Reviewing an antibody Fv against a DUF2190 family protein

The site on this DUF2190 family protein from Selenomonadaceae posed a problem of mixed chemistry. Made mostly of loops, it set small nonpolar side chains among polar and charged ones, so a binder had to cover the former while satisfying the latter or leaving them in water. Every structure and binding outcome here came from prediction, with nothing measured.

The target sequence: MAKAEYIQRGDNFDYTATANVAYMEIVPLASRIGVALAEIPKGETGTLTIVGAFRLPALTEKLDVGQAVYWDKTQNAVTGTSGANTVPAGTVIAAKEQAGTLALVRIG

The starting Fv: VH: QVQLVQSGAEVKKPGASVKVSCKAFGYTSTNYGIHWVRQAPGQGLEWVGWIYIGSGDTKYAQKFQGRVTMTRDTSISTAYMELSRLRSDDTAVYYCARSDRSYPGFILDVWGQGTMVTVSS VL: DIQMTQSPSSVSASVGDRVTIACRASQDILRFLNWYQQRPGKAPQLLIYAASTLQSGVPSRFSGSGSGTDFTLTINSLQPEDFATYYCQQGLELPVTFGGGTKLEIK

The two are predicted to dock like this:
């Protein structure tokens, strides 16, 4: 039986920036998103969180509570539709109407 | 060849109503909203309201609430704005403009040519 | 409602000049800021969206910058066809709102 070693809680991790990352900037990862908790200058290491509820830019579409959503890397927005330019972003935790431009998303 | 073509100029008396049309060409309108924006002579731009063509959902600026109705007919790709109980300070050019729901935020990327509505006694 | 304040209200410049127009939002609008050009007698036309992205067909002498509450439109190497009024607009929420406009006049 394979065993694991506990390292940390895993809410946050160290991220080395290849370009400047602003405070609260969304950083797409392999199959989720992180949010920068402080500015991370190019070439420096800072902290991304992969847990929490955030108000994120979204396409102007209705989203239901509990709906799985995706981050579109081209449009830099949350959408309910997966595609070639998207990564999973989490789950909607408040209804978003058609005219809303922000979605409340639990990212992890 | 994407364009919005609006109906012609209107002259109205105070208390009347006006209905302006905005016909879409060169694109499939159901993923877009239509905004109505007016401009009084020599003045800036003032948002009147919005309709999402796919669902018919609307939102109106508070100062026009109760006097404006926005509708659409998807079979002819046309949006309408009707403004009632006109007064002289409603004299303006009325523009329609579209916003694409597949972009974040409200970006008015294509505008109609404008419809002059003159309200005078 | 989010109020948009534009400055200056007018500017005179010569062909070839660099012109900068400022726009300030009454609250954080992230990068939901668009710029429009309106030539005399014409409808507005989109120049820049999402603060800094040029609309297709817009000359590269136009650029936008900023985020949050403070935004700038820059026109490098002013051309005669750039004589127009420029508006900023927040696209974060309905009602969308416009700045008061900046009239650019050629000397």
């Amino acid at each position: 039986m394979a065993k694991a070693e506990y390292i940390q809680r895993g809410d946050n991790f160290d991220y080395t920036a290849t370009a400047n990352v602003a405070y609260m900037e969304i950083v797409p990862l392999a199959s989720r998103i992180g949010v920068a908790l402080a500015e991370i200058p190019k070439g420096e290491t800072g902290t991304l969180t992969i847990v929490g509820a955030f108000r994120l830019p979204a396409l102007t579409e209705k989203l239901d509570v509990g709906q799985a959503v995706y981050w579109d890397k081209t449009q830099n927005a949350v959408t309910g539709t997966s595609g070639a330019n998207t990564v999973p972003a989490g789950t909607v935790i408040a209804a978003k109407e058609q005219a809303g431009t922000l979605a409340l998303v639990r990212i992890g | 060849q994407v364009q919005l073509v609006q109906s012609g100029a209107e002259v109205k008396k105070p208390g009347a109503s006006v209905k302006v049309s905005c016909k879409a060409f060169g694109y499939t309108s159901t993923n877009y909203g239509i905004h109505w924006v007016r401009q009084a002579p020599g003045q800036g731009l003032e948002w009147v309201g919005w309709i999402y063509i796919g669902s018919g959902d609307t939102k109106y600026a508070q100062k026009f609430q109760g006097r404006v109705t926005m509708t659409r007919d998807t079979s002819i790709s046309t949006a309408y704005m009707e403004l009632s109980r006109l007064r002289s300070d409603d004299t303006a050019v009325y523009y329609c403009a579209r916003s694409d729901r597949s972009y974040p935020g409200f970006i008015l990327d294509v505008w109609g040519q404008g419809t002059m509505v003159t309200v005078s006694s | 409602d989010i109020q948009m304040t534009q400055s200056p209200s007018s500017v005179s410049a010569s062909v070839g000049d660099r012109v900068t127009i400022a726009c300030r939002a009454s609250q954080d609008i992230l990068r939901f800021l668009n710029w429009y050009q309106q030539r005399p007698g014409k409808a507005p036309q989109l120049l820049i969206y999402a603060a800094s992205t040029l609309q297709s067909g817009v000359p590269s002498r136009f650029s936008g910058s900023g985020s949050g509450t403070d935004f700038t439109l820059t026109i490098n190497s002013l051309q005669p066809e750039d004589f127009a009024t420029y508006y900023c607009q927040q696209g974060l929420e309905l009602p969308v709102t416009f700045g008061g406009g900046t009239k650019l006049e050629i000397k």

Residues were numbered sequentially along each chain. At the start, the heavy CDR3 loop lay against target Leu59, Thr60, Glu61 and Gln75, heavy CDR2 met target Gln98 and Ala99, and the light chain reached target Pro57, Ala99, Thr101 and Leu102. Each round edited the best design so far, called the parent.

Round 1 changed light Phe32 to Leu in CDR1, and the modelled interaction got weaker. The ring had rested against target Pro57, whereas leucine only grazed target Thr101. Heavy Arg101 gained packing against target Glu61, but this apparently did not make up for the lost aromatic surface.

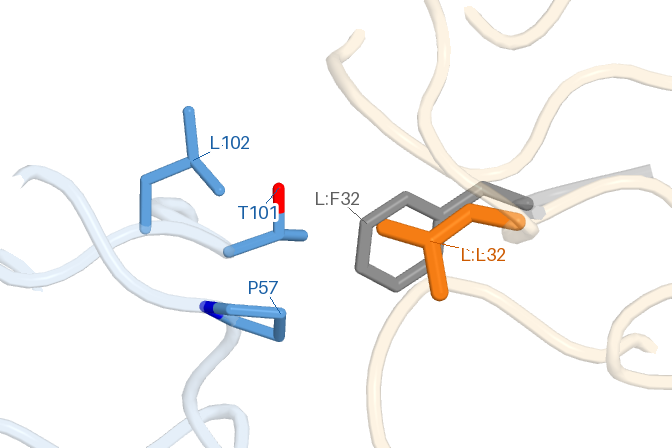
Light Phe32 to Leu is shown with the old side chain in gray, the new one in orange, and target Pro57, Thr101 and Leu102 in blue. These views use one predicted model apiece and draw its polar contacts as dashes; the text follows the consensus of the predictions, so the two can differ.

Round 2 paired heavy Phe106 to Ser with light Leu30 to Tyr, and was far inferior by the score. Heavy Phe106, in CDR3, had nestled among target Thr60, Ala99 and Thr101, while light Leu30, in CDR1, just reached target Leu102. The variant could not be placed reliably. A small polar serine may have left that patch uncovered, though the tyrosine could also have contributed.

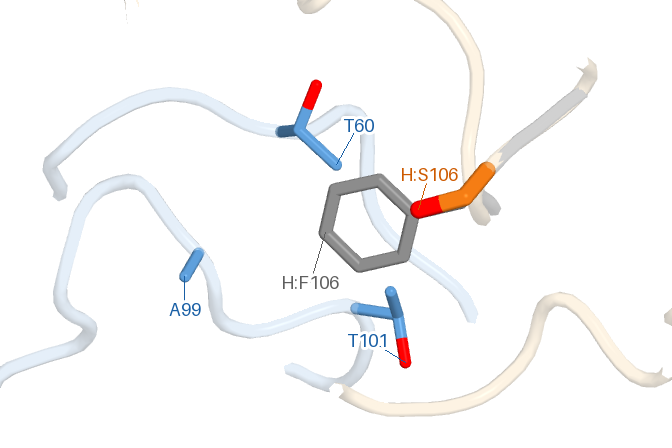
Heavy Phe106 to Ser is overlaid on the parent's pose beside target Thr60, Ala99 and Thr101.

In round 3, heavy Trp50 to Ile and heavy Arg101 to Thr made the modelled interaction much weaker. The CDR2 tryptophan had covered target Gln98 and Ala99. The CDR3 arginine had formed a salt bridge with target Glu61 and a main-chain hydrogen bond with target Thr60. No dependable binding geometry emerged, and losing the ring, the charge or both could have been responsible.

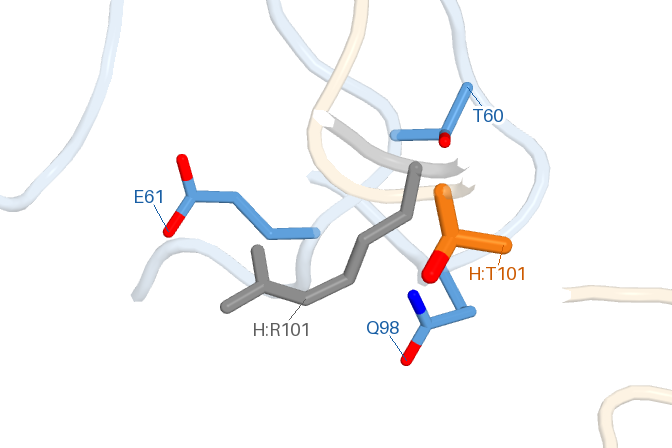
Heavy Arg101 to Thr is overlaid on the parent's pose near target Thr60, Glu61 and Gln98.

Round 4 changed heavy Ser102 to Asn in CDR3, and the result was superior by the score. Serine had only brushed target Leu59 and Gln75. Asparagine made a backbone hydrogen bond to that glutamine, which heavy Pro104 ceased to pack against. Because the bond used the backbone, the benefit may have come from a shift in the loop more than from the new amide. This variant became the parent.

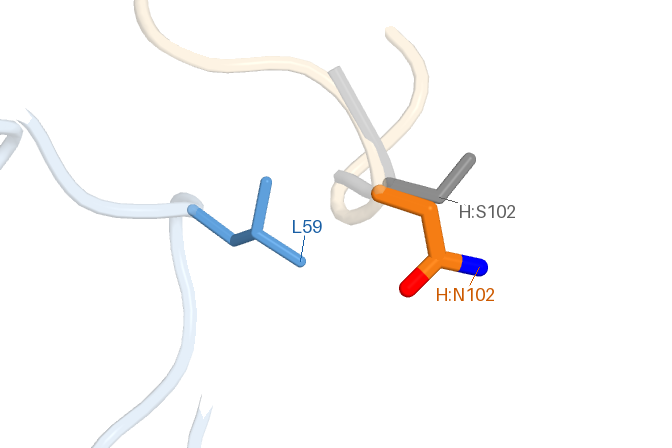
Heavy Ser102 to Asn appears beside target Leu59.

With heavy Tyr52 to Asn in round 5, the modelled interaction became far weaker. This CDR2 ring had lain against target Gln98, and without it the complex was uncertain. A flat aromatic face can support a glutamine side chain, and asparagine was probably too small to do the same.

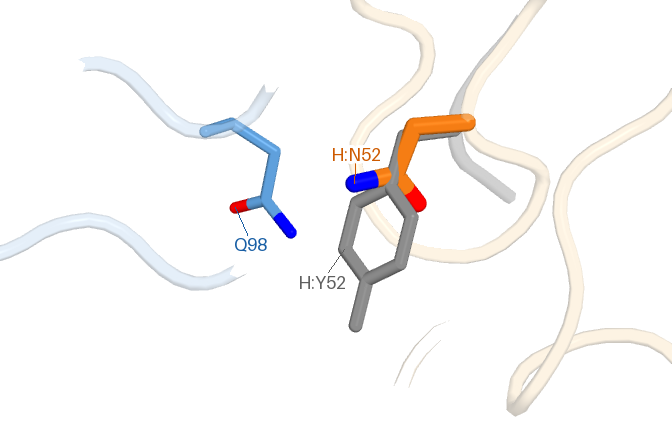
Heavy Tyr52 to Asn is shown with target Gln98.

Round 6 combined heavy Tyr103 to Trp with light Gly91 to Arg, one in each CDR3, and proved far inferior by the score. The tyrosine had leaned on target Gln75, and the glycine had been marginally in contact with target Thr101. Both edits added bulk, so crowding was plausible, but there was no trustworthy pose in which to check.

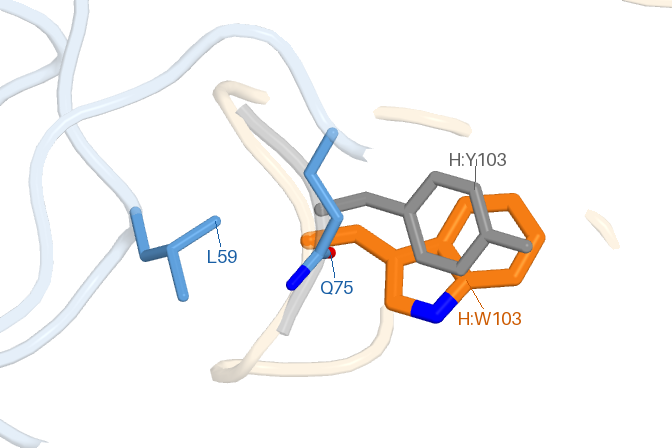
Heavy Tyr103 to Trp appears with target Leu59 and Gln75.

Heavy Phe106 to Tyr, in round 7, weakened the modelled interaction. The ring still met target Thr60 and Thr101, but its packing against target Ala99 gave way to a hydrogen bond with that residue's backbone. Heavy Trp50 also lost its packing against target Gln98. Accommodating the hydroxyl seemed to cost more than the new bond returned.

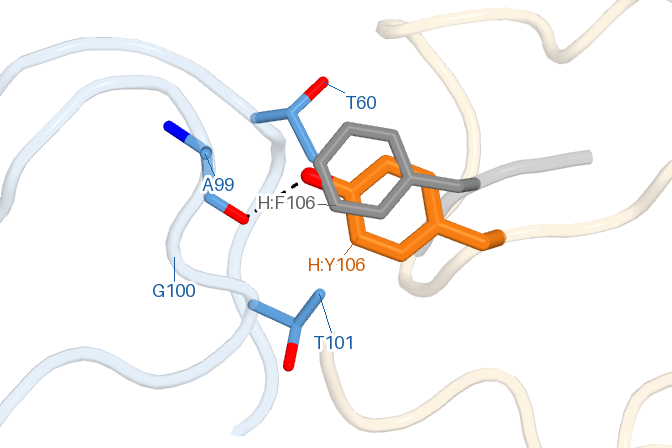
Heavy Phe106 to Tyr is drawn among target Thr60, Ala99, Gly100 and Thr101.

Round 8 tried heavy Phe106 to Tyr together with heavy Pro104 to Gly, giving a design far inferior by the score. The proline had sat against target Ala77 and the phenylalanine against target Thr60, Ala99 and Thr101, but the variant found no convincing placement. The drop exceeded that for tyrosine alone, suggesting that proline's packing or its stiffening of CDR3 mattered.

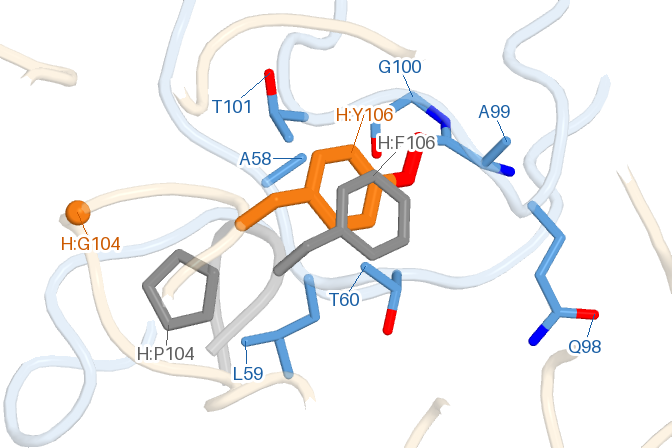
Heavy Phe106 to Tyr and Pro104 to Gly appear with target Ala58 through Thr60 and Gln98 through Thr101.

In round 9, heavy Gly105 to Thr left the modelled interaction weaker. Glycine had skimmed target Ala58, Thr60 and Thr101, and threonine kept only the last of these. Heavy Tyr103 gained a main-chain hydrogen bond with target Thr60, and heavy Pro104 settled against target Pro57 and Ala58. However, heavy Asn102 lost its bond to target Gln75, and light Phe32 lost packing against target Leu102. The branched side chain probably pushed CDR3 into a poorer overall fit.

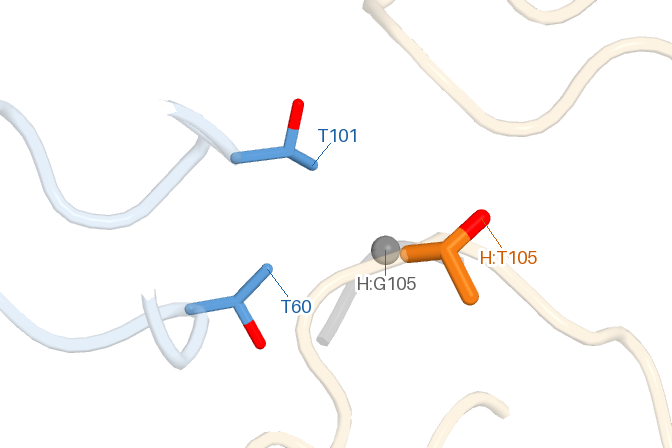
Heavy Gly105 to Thr is shown near target Thr60 and Thr101.

Round 10 changed light Leu92 to Trp in CDR3 and was far inferior by the score. Leucine had fitted against target Leu102 while its backbone hydrogen-bonded to target Thr101. The variant had no reliable pose, perhaps because the indole was too large to preserve that close approach.

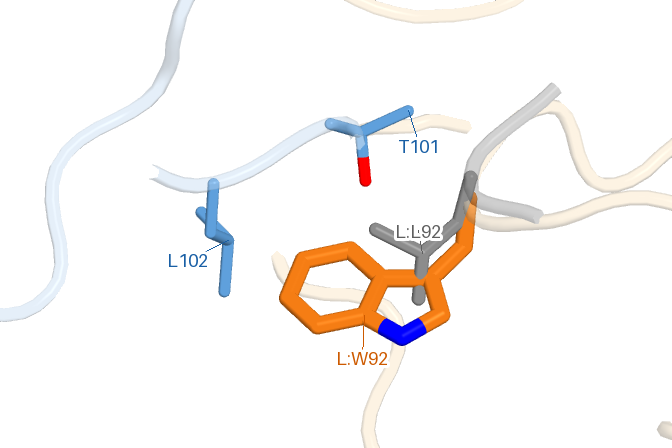
Light Leu92 to Trp appears beside target Thr101 and Leu102.

Round 11 changed light Leu33 to Phe in CDR1, and the modelled interaction got stronger. Neither residue touched the target consistently, so direct contacts did not explain the gain. Heavy Pro104 regained its packing against target Gln75, possibly through an adjustment within the Fv. The edit joined heavy Asn102 in the parent.

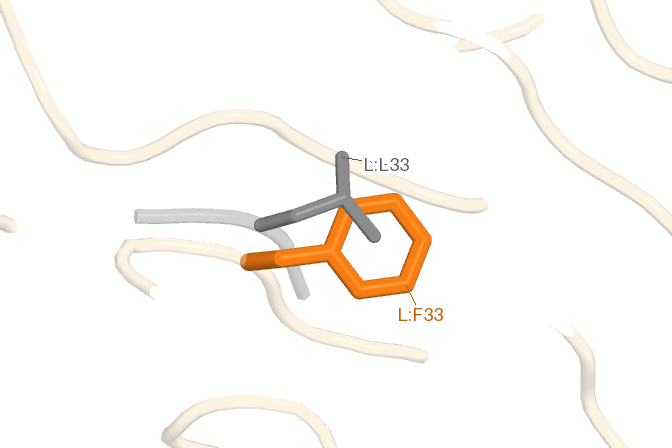
Light Leu33 to Phe is shown with no target residue near enough to draw.

Heavy Trp50 to Phe, in round 12, was far inferior by the score. Tryptophan had spanned target Gln98 and Ala99, and with phenylalanine the binding geometry became uncertain. Aromatic character alone appeared insufficient here, and the breadth of the indole probably mattered.

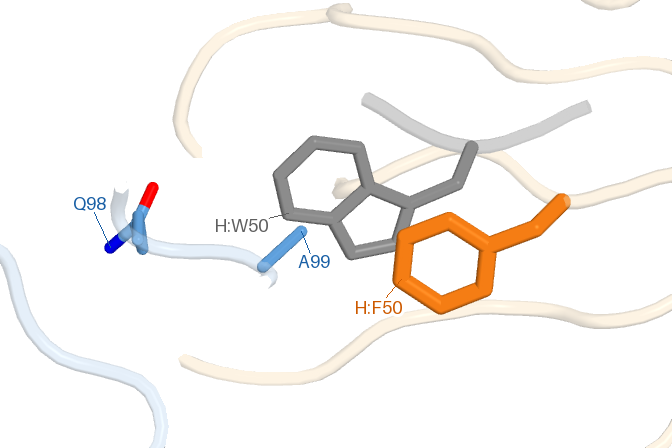
Heavy Trp50 to Phe is drawn with target Gln98 and Ala99.

Round 13 brought heavy Tyr103 to Leu and heavy Gly105 to Lys, and the modelled interaction grew much weaker. In the parent, the tyrosine had only glancing contact with target Leu59, Thr60 and Gln75, as did the glycine with target Ala58, Thr60 and Thr101. The variant could not be positioned with confidence. Round 9 made the loss of glycine a reasonable suspect, although neither edit was tested alone.

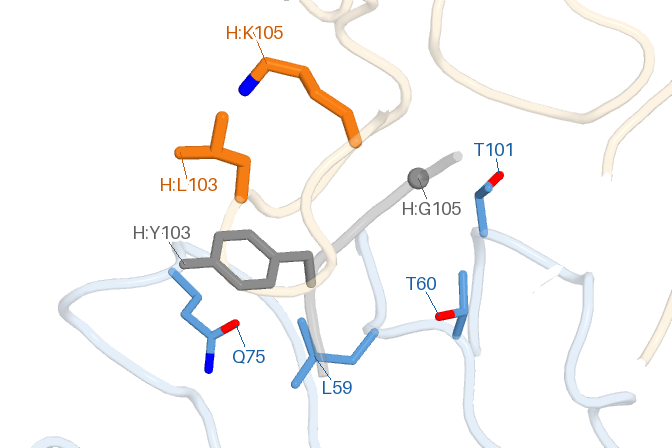
Heavy Gly105 to Lys and Tyr103 to Leu appear with target Leu59, Thr60, Gln75 and Thr101.

Round 14 paired heavy Tyr103 to Arg with heavy Phe106 to Leu, and came out superior by the score. Where tyrosine had made only faint contact, the arginine's backbone hydrogen-bonded to target Thr60, including its main chain. Heavy Asp100 gained a backbone bond to the same threonine, and leucine preserved the packing against target Thr60, Ala99 and Thr101. The pair may have let CDR3 sit closer while keeping its nonpolar cover, though neither edit could be credited separately. Both passed into the parent.

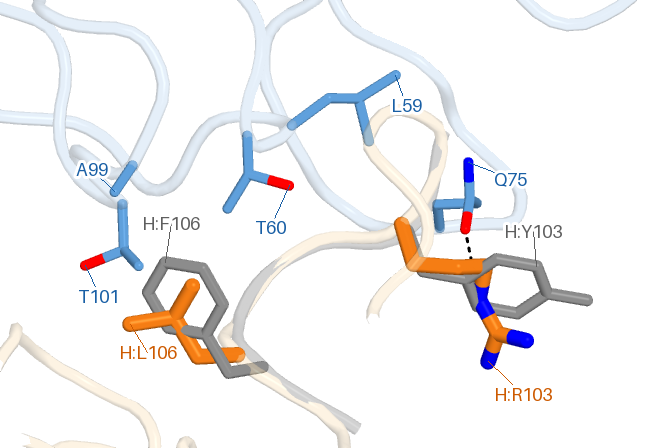
Heavy Phe106 to Leu and Tyr103 to Arg are shown with target Leu59, Thr60, Gln75, Ala99 and Thr101.

In round 15, heavy Asp57 to Lys in CDR2 made the modelled interaction far weaker. Aspartate had been just within reach of target Lys62, whereas lysine formed a salt bridge with target Glu97. That new bridge did not explain the decline. Reversing the charge near target Lys62 may have replaced an attraction with a repulsion.

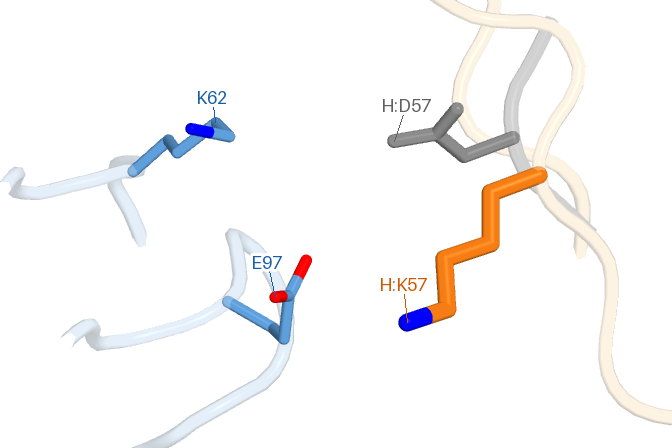
Heavy Asp57 to Lys appears with target Lys62 and Glu97.

The best design was that of round 14, carrying heavy Ser102 to Asn, heavy Tyr103 to Arg, heavy Phe106 to Leu and light Leu33 to Phe. It was far superior to the start by the score, and its interface was predicted with confidence.

Its sequence: VH: QVQLVQSGAEVKKPGASVKVSCKAFGYTSTNYGIHWVRQAPGQGLEWVGWIYIGSGDTKYAQKFQGRVTMTRDTSISTAYMELSRLRSDDTAVYYCARSDRNRPGLILDVWGQGTMVTVSS VL: DIQMTQSPSSVSASVGDRVTIACRASQDILRFFNWYQQRPGKAPQLLIYAASTLQSGVPSRFSGSGSGTDFTLTINSLQPEDFATYYCQQGLELPVTFGGGTKLEIK

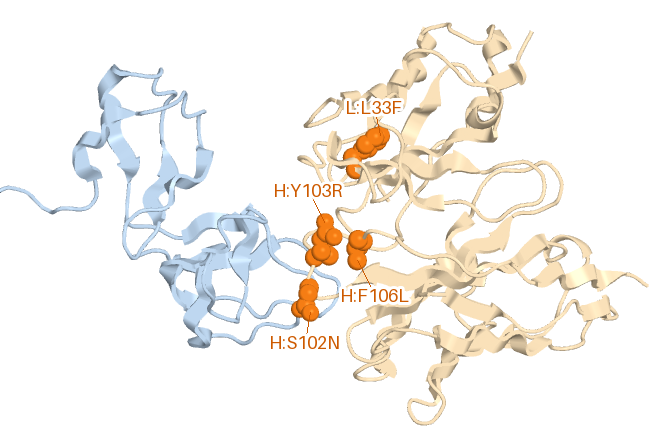
The whole final complex shows the target in pale blue and the binder in pale orange, with side chains changed from the start as orange spheres.

Overall, the predictions favored a heavy CDR3 whose backbone could hydrogen-bond to target Thr60 and Gln75. The preferred loop had a positive Arg101 facing target Glu61, followed by Asn102, Arg103, a rigid Pro104 and a compact Gly105. Heavy position 106 suited a nonpolar side chain, either phenylalanine or, alongside heavy Arg103, leucine. Around that loop, the predictions favored broad aromatics at heavy Trp50 and Tyr52 over target Gln98, and an acidic heavy Asp57 near target Lys62. On the light chain they favored Phe32 against target Pro57, Leu92 against target Leu102, and Phe33 behind the interface. They disfavored shrinking the rings at heavy 50, heavy 52 or light 32, adding bulk at heavy 105 or light 92, placing a hydroxyl at heavy 106, and reversing the charge at heavy 57, even where an edit brought a new hydrogen bond or salt bridge.